# Reshaping a minibinder against a phage tail terminator

A phenylalanine sits on a strand of this tail terminator, just past a loop containing a glutamate and a pair of glycines. The protein comes from an unclassified Caudoviricetes phage, and a 66-residue helical minibinder was modelled against that patch and its surroundings.

Target: MSLRSDLAATLKTELGSGFAVLSSKRAIDNTSIPVVMVHRKTVTPGPERKRLSTDVEVLVLVAETYGDGAEDKADEALDDVLRVLERIEDPIVWSRAERDNFEGGFVGYAVTLEATTDNYLLPGRE

Starting binder: SAEEEEEEEEVIDLLEYLRRLADRSGSEKIKRLIQTLERLMAENPGNLSRAYSEFWDVLRRRRRRQ

All structures and binding outcomes here were computed, and none were measured. A script chose the changes, and each mutant was built from and compared with the current lead, the best design up to that point. Changes are always in the binder, and the residues they contact are the target's.

## 1. R20K and W56I

Arg20 formed a salt bridge with Asp29 and hydrogen-bonded to the Ile28 backbone. Trp56 lay against Met37, Val38, His39 and Leu59 and hydrogen-bonded to Glu57. The mutant was predicted to preserve affinity, so the lead stayed.

Lys20 kept both polar contacts. Ile56 reached only His39 and Leu59, but the binder's Tyr52 now touched Met37, perhaps compensating for the missing ring.

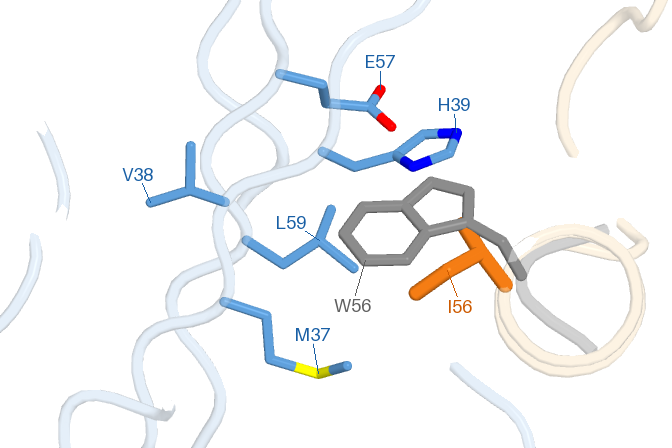
W56I beside target Met37, His39, Glu57 and Leu59, with the old side chain gray, the new one orange and target residues blue. Throughout, dashed lines are the polar contacts of just the one model drawn; the text follows the consensus of the predictions, so the two can differ.

## 2. Y17F and W56H

Tyr17 rested on Ile28, Thr31 and Val35, while Trp56 spanned the strands from Met37 to Leu59. This pair was a predicted setback.

Phe17 kept its neighbors and added Ala20. His56 held Glu57 but gave up Met37 and Val38, and the binder's Leu14 lost Met37 too. Thinner packing there, or the missing tyrosine hydroxyl, may have been responsible.

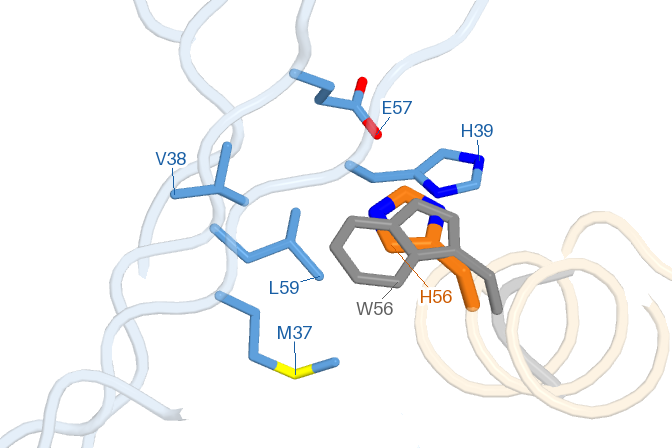
W56H near target Met37, His39, Glu57 and Leu59.

## 3. E9L and E10R

On the first helix, Glu9 touched Ser24, and Glu10 paired with Arg4 and leaned on Leu22. The changes had no real effect on predicted binding.

Leu9 found no steady partner, and Arg10 touched Ser23 while bringing a positive charge close to Arg4. Apparently the original salt bridge was dispensable.

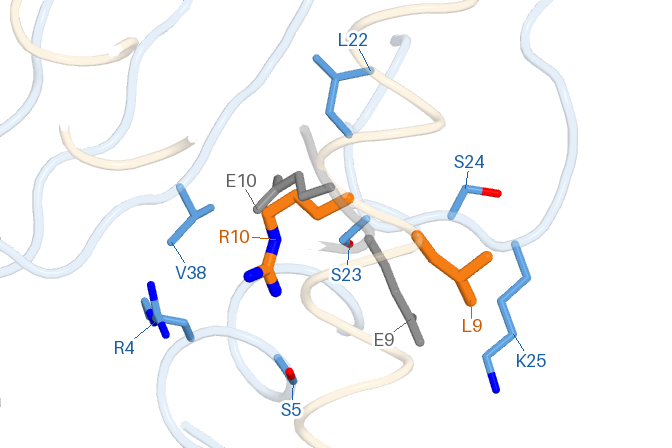
E10R and E9L near target Arg4, Leu22, Ser23 and Ser24.

## 4. R24E, W56Y and R61G

Arg24 hydrogen-bonded to Thr31, Trp56 covered the strands around His39, and Arg61, in the binder's tail, paired with Glu103. Given these changes, the binder was expected to bind no differently.

Glu24 still bonded to Thr31, and Tyr56 kept His39, Leu59 and Glu57. Gly61 lost Glu103, a loss possibly offset by a new salt bridge from the binder's Glu9 to Lys25.

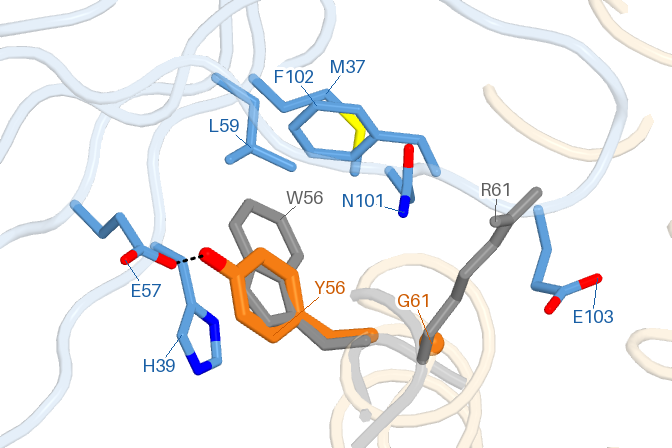
W56Y and R61G with target His39, Glu57, Leu59 and Glu103.

## 5. R20F and L33N

Arg20 held Asp29 and the Ile28 backbone, and Leu33, on the second helix, sat against Glu103 and Gly104. The mutant was predicted to lower affinity sharply.

No reliable complex emerged. Phenylalanine cannot form the salt bridge that lysine preserved, and asparagine puts a polar group in a packing position, so either could have been costly.

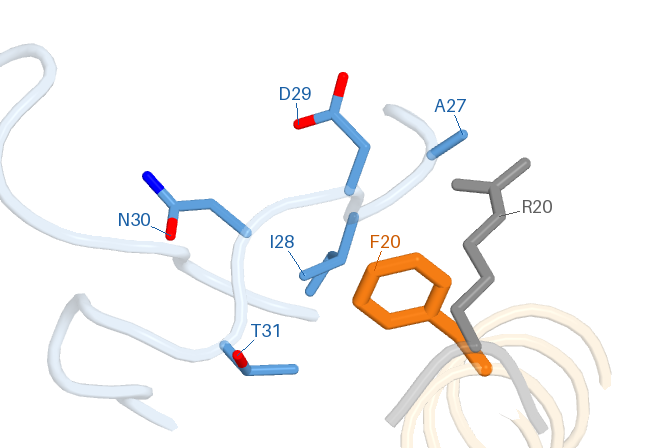
R20F beside target Ile28, Asp29 and Thr31.

## 6. K29D, Y52F and L59Y

Lys29 paired with Glu64, and Tyr52 grazed Met37 and Val38. The binder's Leu59 nestled among the target's Met37, Leu59, Phe102 and Glu103, sharing a backbone hydrogen bond with the last. The trio was a major predicted setback.

The binder's placement became uncertain. The new aspartate may have repelled Glu64, or the bulkier tyrosine may have crowded the leucine's niche.

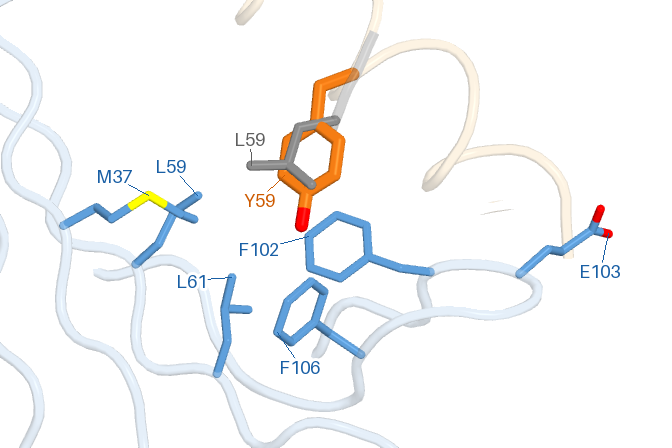
L59Y among target Met37, Leu59, Phe102 and Glu103.

## 7. E7D and D13E

Glu7 only brushed Arg4 and His39, and Asp13 scarcely reached the loop from Ser23 to Arg26. The changes improved predicted binding, and both were carried forward in a new lead.

Asp7 formed a salt bridge with Arg4. Glu13 lay against Leu22 and Ile28 and hydrogen-bonded to the Ser23 backbone. Neither charge changed, which suggests that side-chain length put one or both carboxylates in a better place.

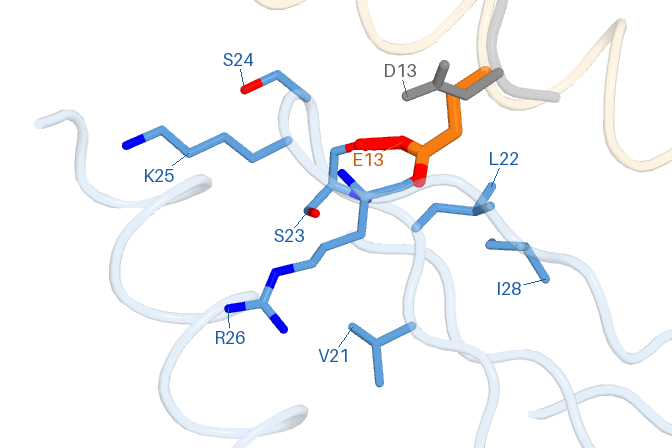
D13E beside target Leu22, Ser23 and Ile28.

## 8. E3D and L59R

Glu3 paired with Arg40, and the binder's Leu59 occupied its niche by Met37 and Phe102. With these changes, the binder was expected to bind far worse.

There was no trustworthy pose to inspect. Arginine in a largely hydrophobic spot is a plausible cause, although the shorter Asp3 might also have missed Arg40.

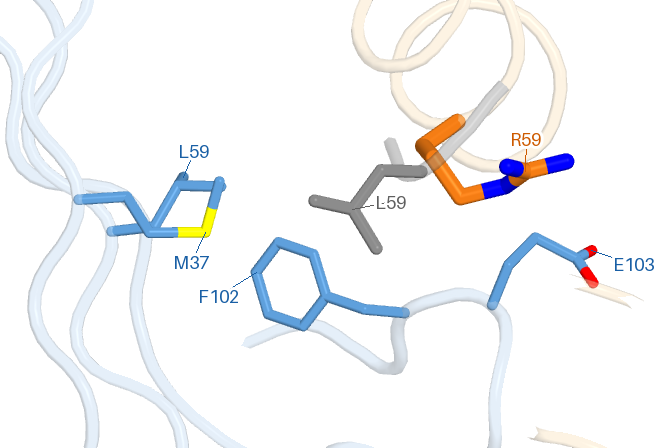
L59R, overlaid on the earlier design's pose, with target Met37, Leu59, Phe102 and Glu103.

## 9. E6L and S25N

Glu6 hydrogen-bonded to Ser2 and paired with Arg4, while Ser25 touched Thr65. The mutant was predicted to lower affinity.

Leu6 touched only Ser5, and Asn25 added a hydrogen bond to Thr65. That bond may not have repaid the loss of an acid beside Arg4, though the third mutant lost the same salt bridge without apparent cost.

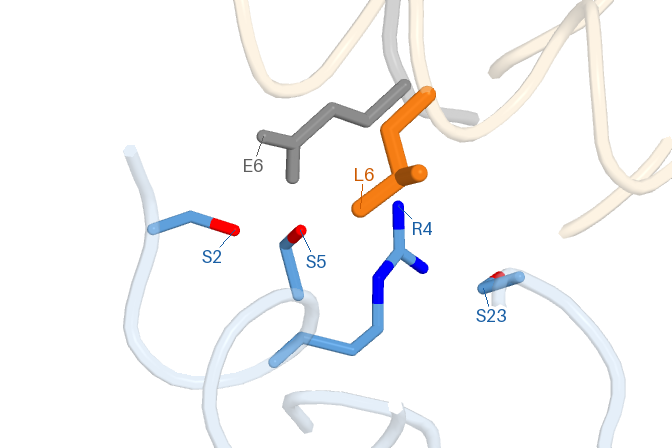
E6L near target Ser2, Arg4 and Ser5.

## 10. S25T, L33I and R65L

Ser25 touched Thr65, Leu33 rested on Glu103 and Gly104, and Arg65 in the tail had no steady partner. The set was a predicted improvement, and all three changes entered the lead.

Thr25 and Ile33 kept the same neighbors, Leu65 grazed Glu103, and the binder's Arg24 picked up Ser32. Beta-branched side chains may have fitted more snugly, but these small contact shifts do not clearly explain the gain.

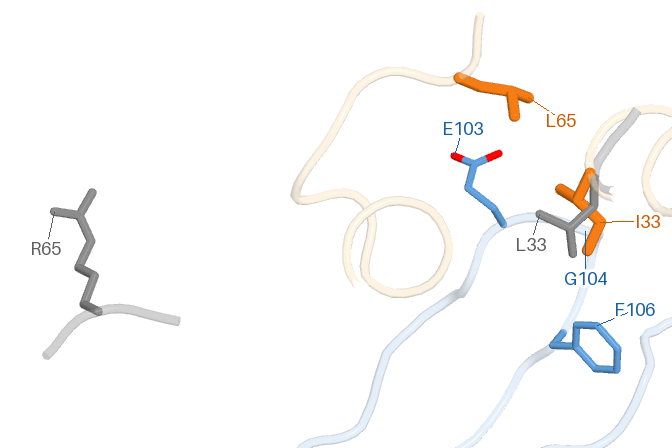
L33I and R65L with target Glu103, Gly104 and Phe106.

## 11. L14M and W56H

Leu14 lay on Leu22 and Met37, and Trp56 covered Met37 through His39, plus Glu57 and Leu59. The changes weakened predicted binding.

Met14 kept the same partners, while His56 again gave up Met37 and Val38. The binder's Arg60 also came near the like-charged Lys41. Repulsion or a looser fit from flexible methionine could have contributed.

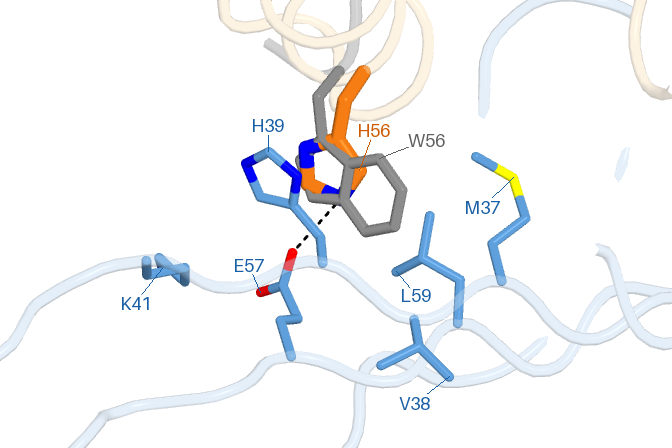
W56H with target Met37, His39, Lys41 and Glu57.

## 12. A2E and E10A

Ala2 had no lasting contact, whereas Glu10 engaged Arg4, Leu22 and Ser23. Given this pair, the binder was expected to bind about as well as before, and the lead stayed.

Glu2 touched Met1 and bonded to its backbone, while Ala10 barely reached Arg4 and Ser23. Once again, position 10 seemed not to need an acid.

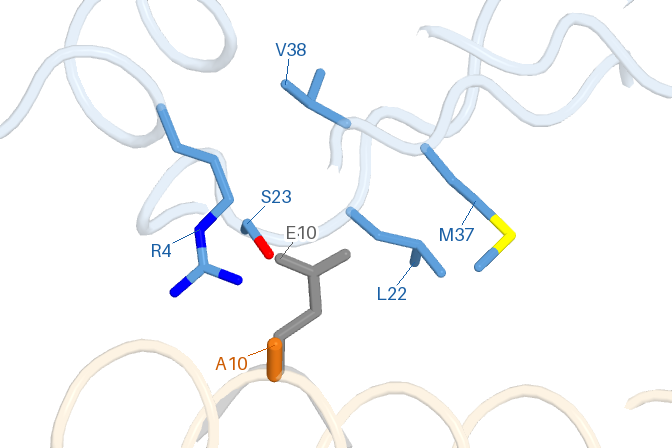
E10A near target Arg4, Leu22 and Ser23.

## 13. G46D, W56H and R60K

Gly46 sat in a binder loop with no steady target contact, and Trp56 lay across the strands. Arg60 touched Leu59 and Phe102 and paired with Glu57 and Glu98. The mutant was predicted to lower affinity greatly.

It had no dependable pose. Histidine at 56 had allowed one before, so suspicion fell on losing the loop glycine's flexibility or arginine's broad charged tip.

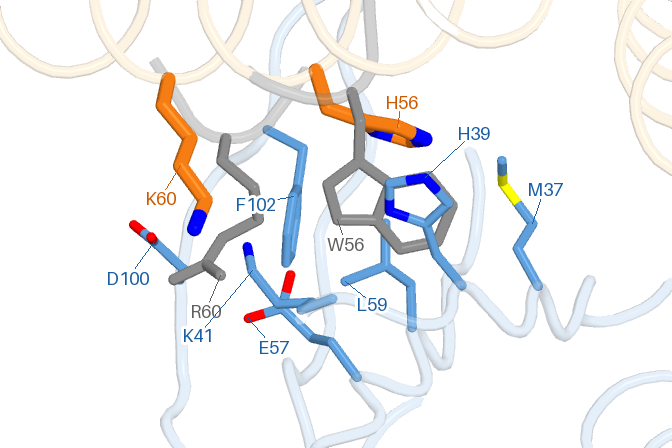
W56H and R60K, overlaid on the earlier design's pose, near target His39, Glu57 and Phe102.

## 14. E9D, R61I and R62Y

Glu9 paired with Lys25 and Arg61 with Glu103, while Arg62 sat near the like-charged Lys41. The combination was a large predicted setback.

The complex could not be modelled with confidence. Positions 9 and 61 had tolerated other changes, so perhaps two bulky, uncharged residues suited the tail poorly beside the target's acidic loop.

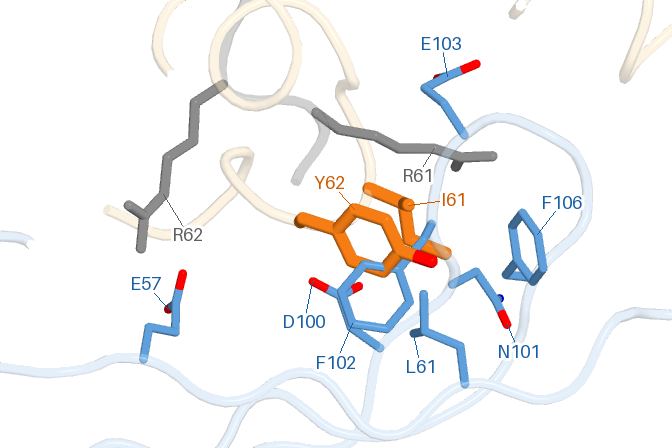
R61I and R62Y, overlaid on the earlier design's pose, near target Asp100, Phe102 and Glu103.

## 15. E10A and W56H

Glu10 contacted Arg4, Leu22 and Ser23, and Trp56 still stretched from Met37 to Glu57 and Leu59. Together the changes improved predicted binding, and both joined the lead.

Ala10 sat against Leu22 and Ser23, and His56 kept His39, Leu59 and the Glu57 hydrogen bond. The binder's Glu13 left Leu22 and Ile28 and gained a bond to the Lys25 backbone. Neither change had produced a gain with other partners, so the two smaller side chains may have jointly let the helices settle.

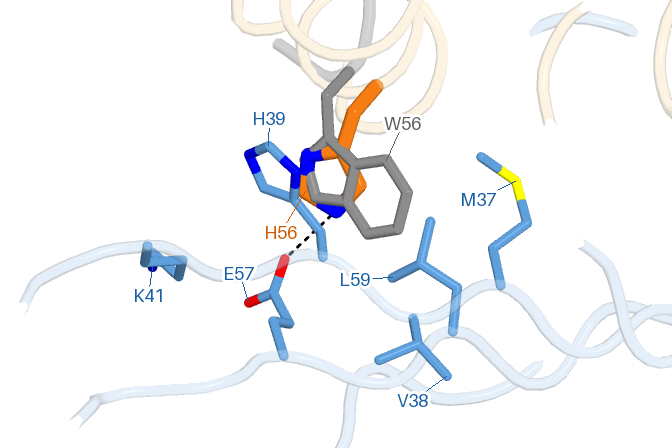
W56H among target Met37, Val38, His39, Glu57 and Leu59.

## 16. L21R and R60G

Leu21 rested on Thr31 and Phe106, while Arg60 paired with Glu57 and lay on Leu59 and Phe102. With these changes, the binder was expected to bind much worse.

No convincing pose remained. Arginine probably suited the phenylalanine patch poorly, and glycine both removed a salt bridge and could have loosened the third helix.

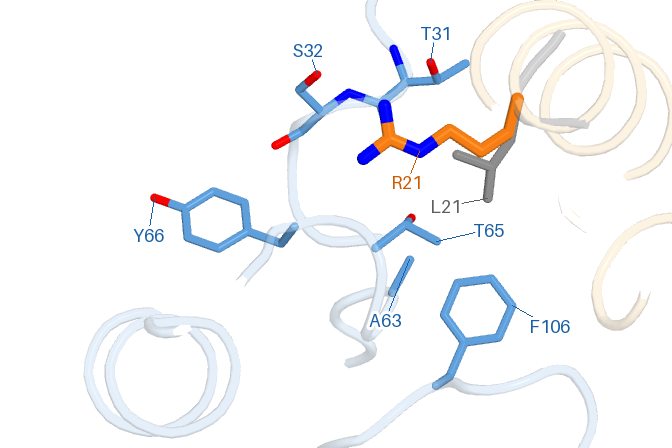
L21R, overlaid on the earlier design's pose, near target Thr31, Thr65 and Phe106.

## 17. E13Y and I33L

Glu13 hydrogen-bonded along the backbone from Ser23 to Arg26, and Ile33 touched Glu103 and Gly104. The mutant was predicted to lower affinity.

Tyr13 lay against Leu22, Ser24 and Ile28 but lost those hydrogen bonds. Leu33 added Phe106, and the binder's Arg20 lost its salt bridge to Asp29. The loop's backbone probably preferred a carboxylate to a ring, although the return to leucine may also have mattered.

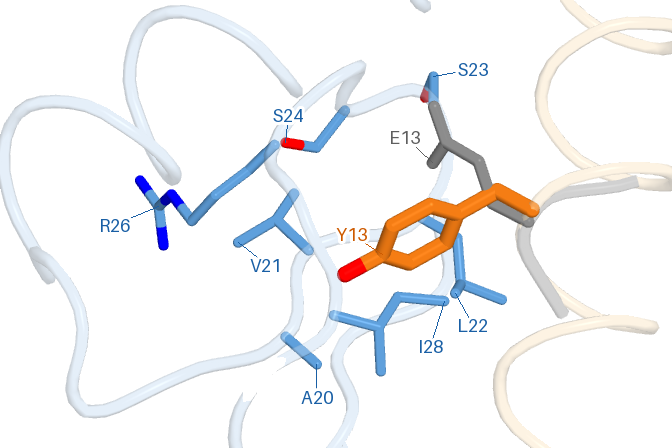
E13Y beside target Leu22, Ser23, Ser24, Arg26 and Ile28.

## 18. R20Q and R60P

Arg20 paired with Asp29, and Arg60 paired with Glu57 while touching Leu59 and Phe102. The pair was a severe predicted setback.

The binder no longer docked with confidence. Both changes removed a positive charge facing an acid, and proline may also have distorted the end of the third helix.

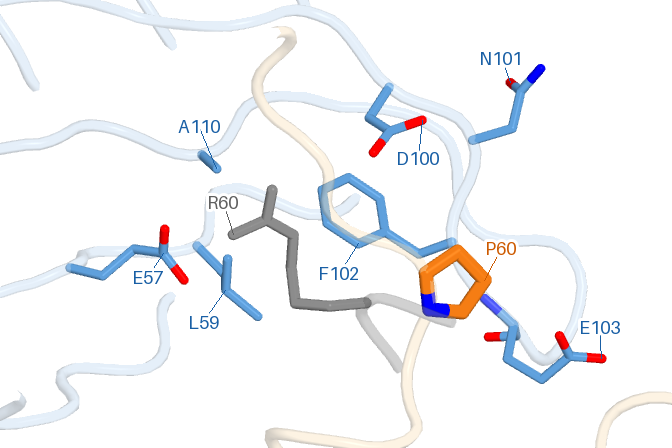
R60P, overlaid on the earlier design's pose, near target Glu57, Leu59 and Phe102.

## What this target wants

The best design was mutant 15, carrying E7D, E10A, D13E, S25T, L33I, W56H and R65L. It had a confidently modelled interface and was predicted to bind far better than the start.

Final binder: SAEEEEDEEAVIELLEYLRRLADRTGSEKIKRIIQTLERLMAENPGNLSRAYSEFHDVLRRRRRLQ

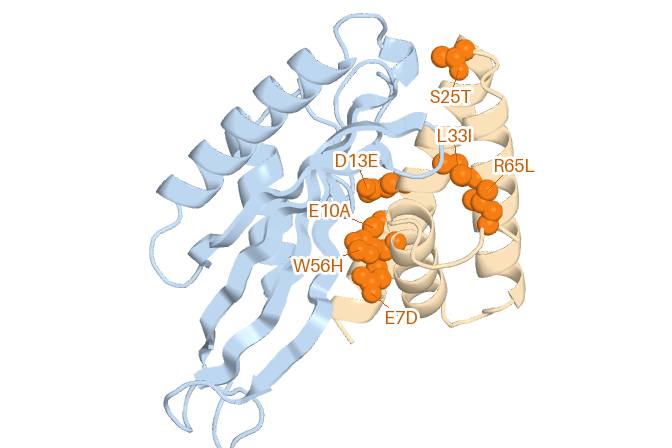
The final complex, with the target pale blue, the binder pale orange and side chains that differ from the start shown as orange spheres.

The predictions favored a hydrophobic center. The binder's Leu14 and Leu59 covered Met37, its Leu18, Leu21 and Ile30 met Phe106, and its Tyr17 lay on Ile28 and Val35. Binder Ile33 rested on Glu103 and Gly104, and Leu59 also held the Glu103 backbone.

Around that center, they favored matched polar groups: aspartate at binder position 7 for Arg4, glutamate at 13 for the Ser23 to Arg26 backbone, a positive residue at 20 for Asp29, lysine at 29 for Glu64 and arginine at 60 for Glu57. Positions 10 and 56 were more forgiving, with alanine and histidine doing best as a pair.

The predictions argued against charge at binder positions 21 and 59, a ring at 13 or 59, a polar residue at 33, neutralizing 20, replacing Arg60 and swapping both Arg61 and Arg62 for bulky uncharged residues. Every mutant carried several changes, so each of these preferences remains an inference.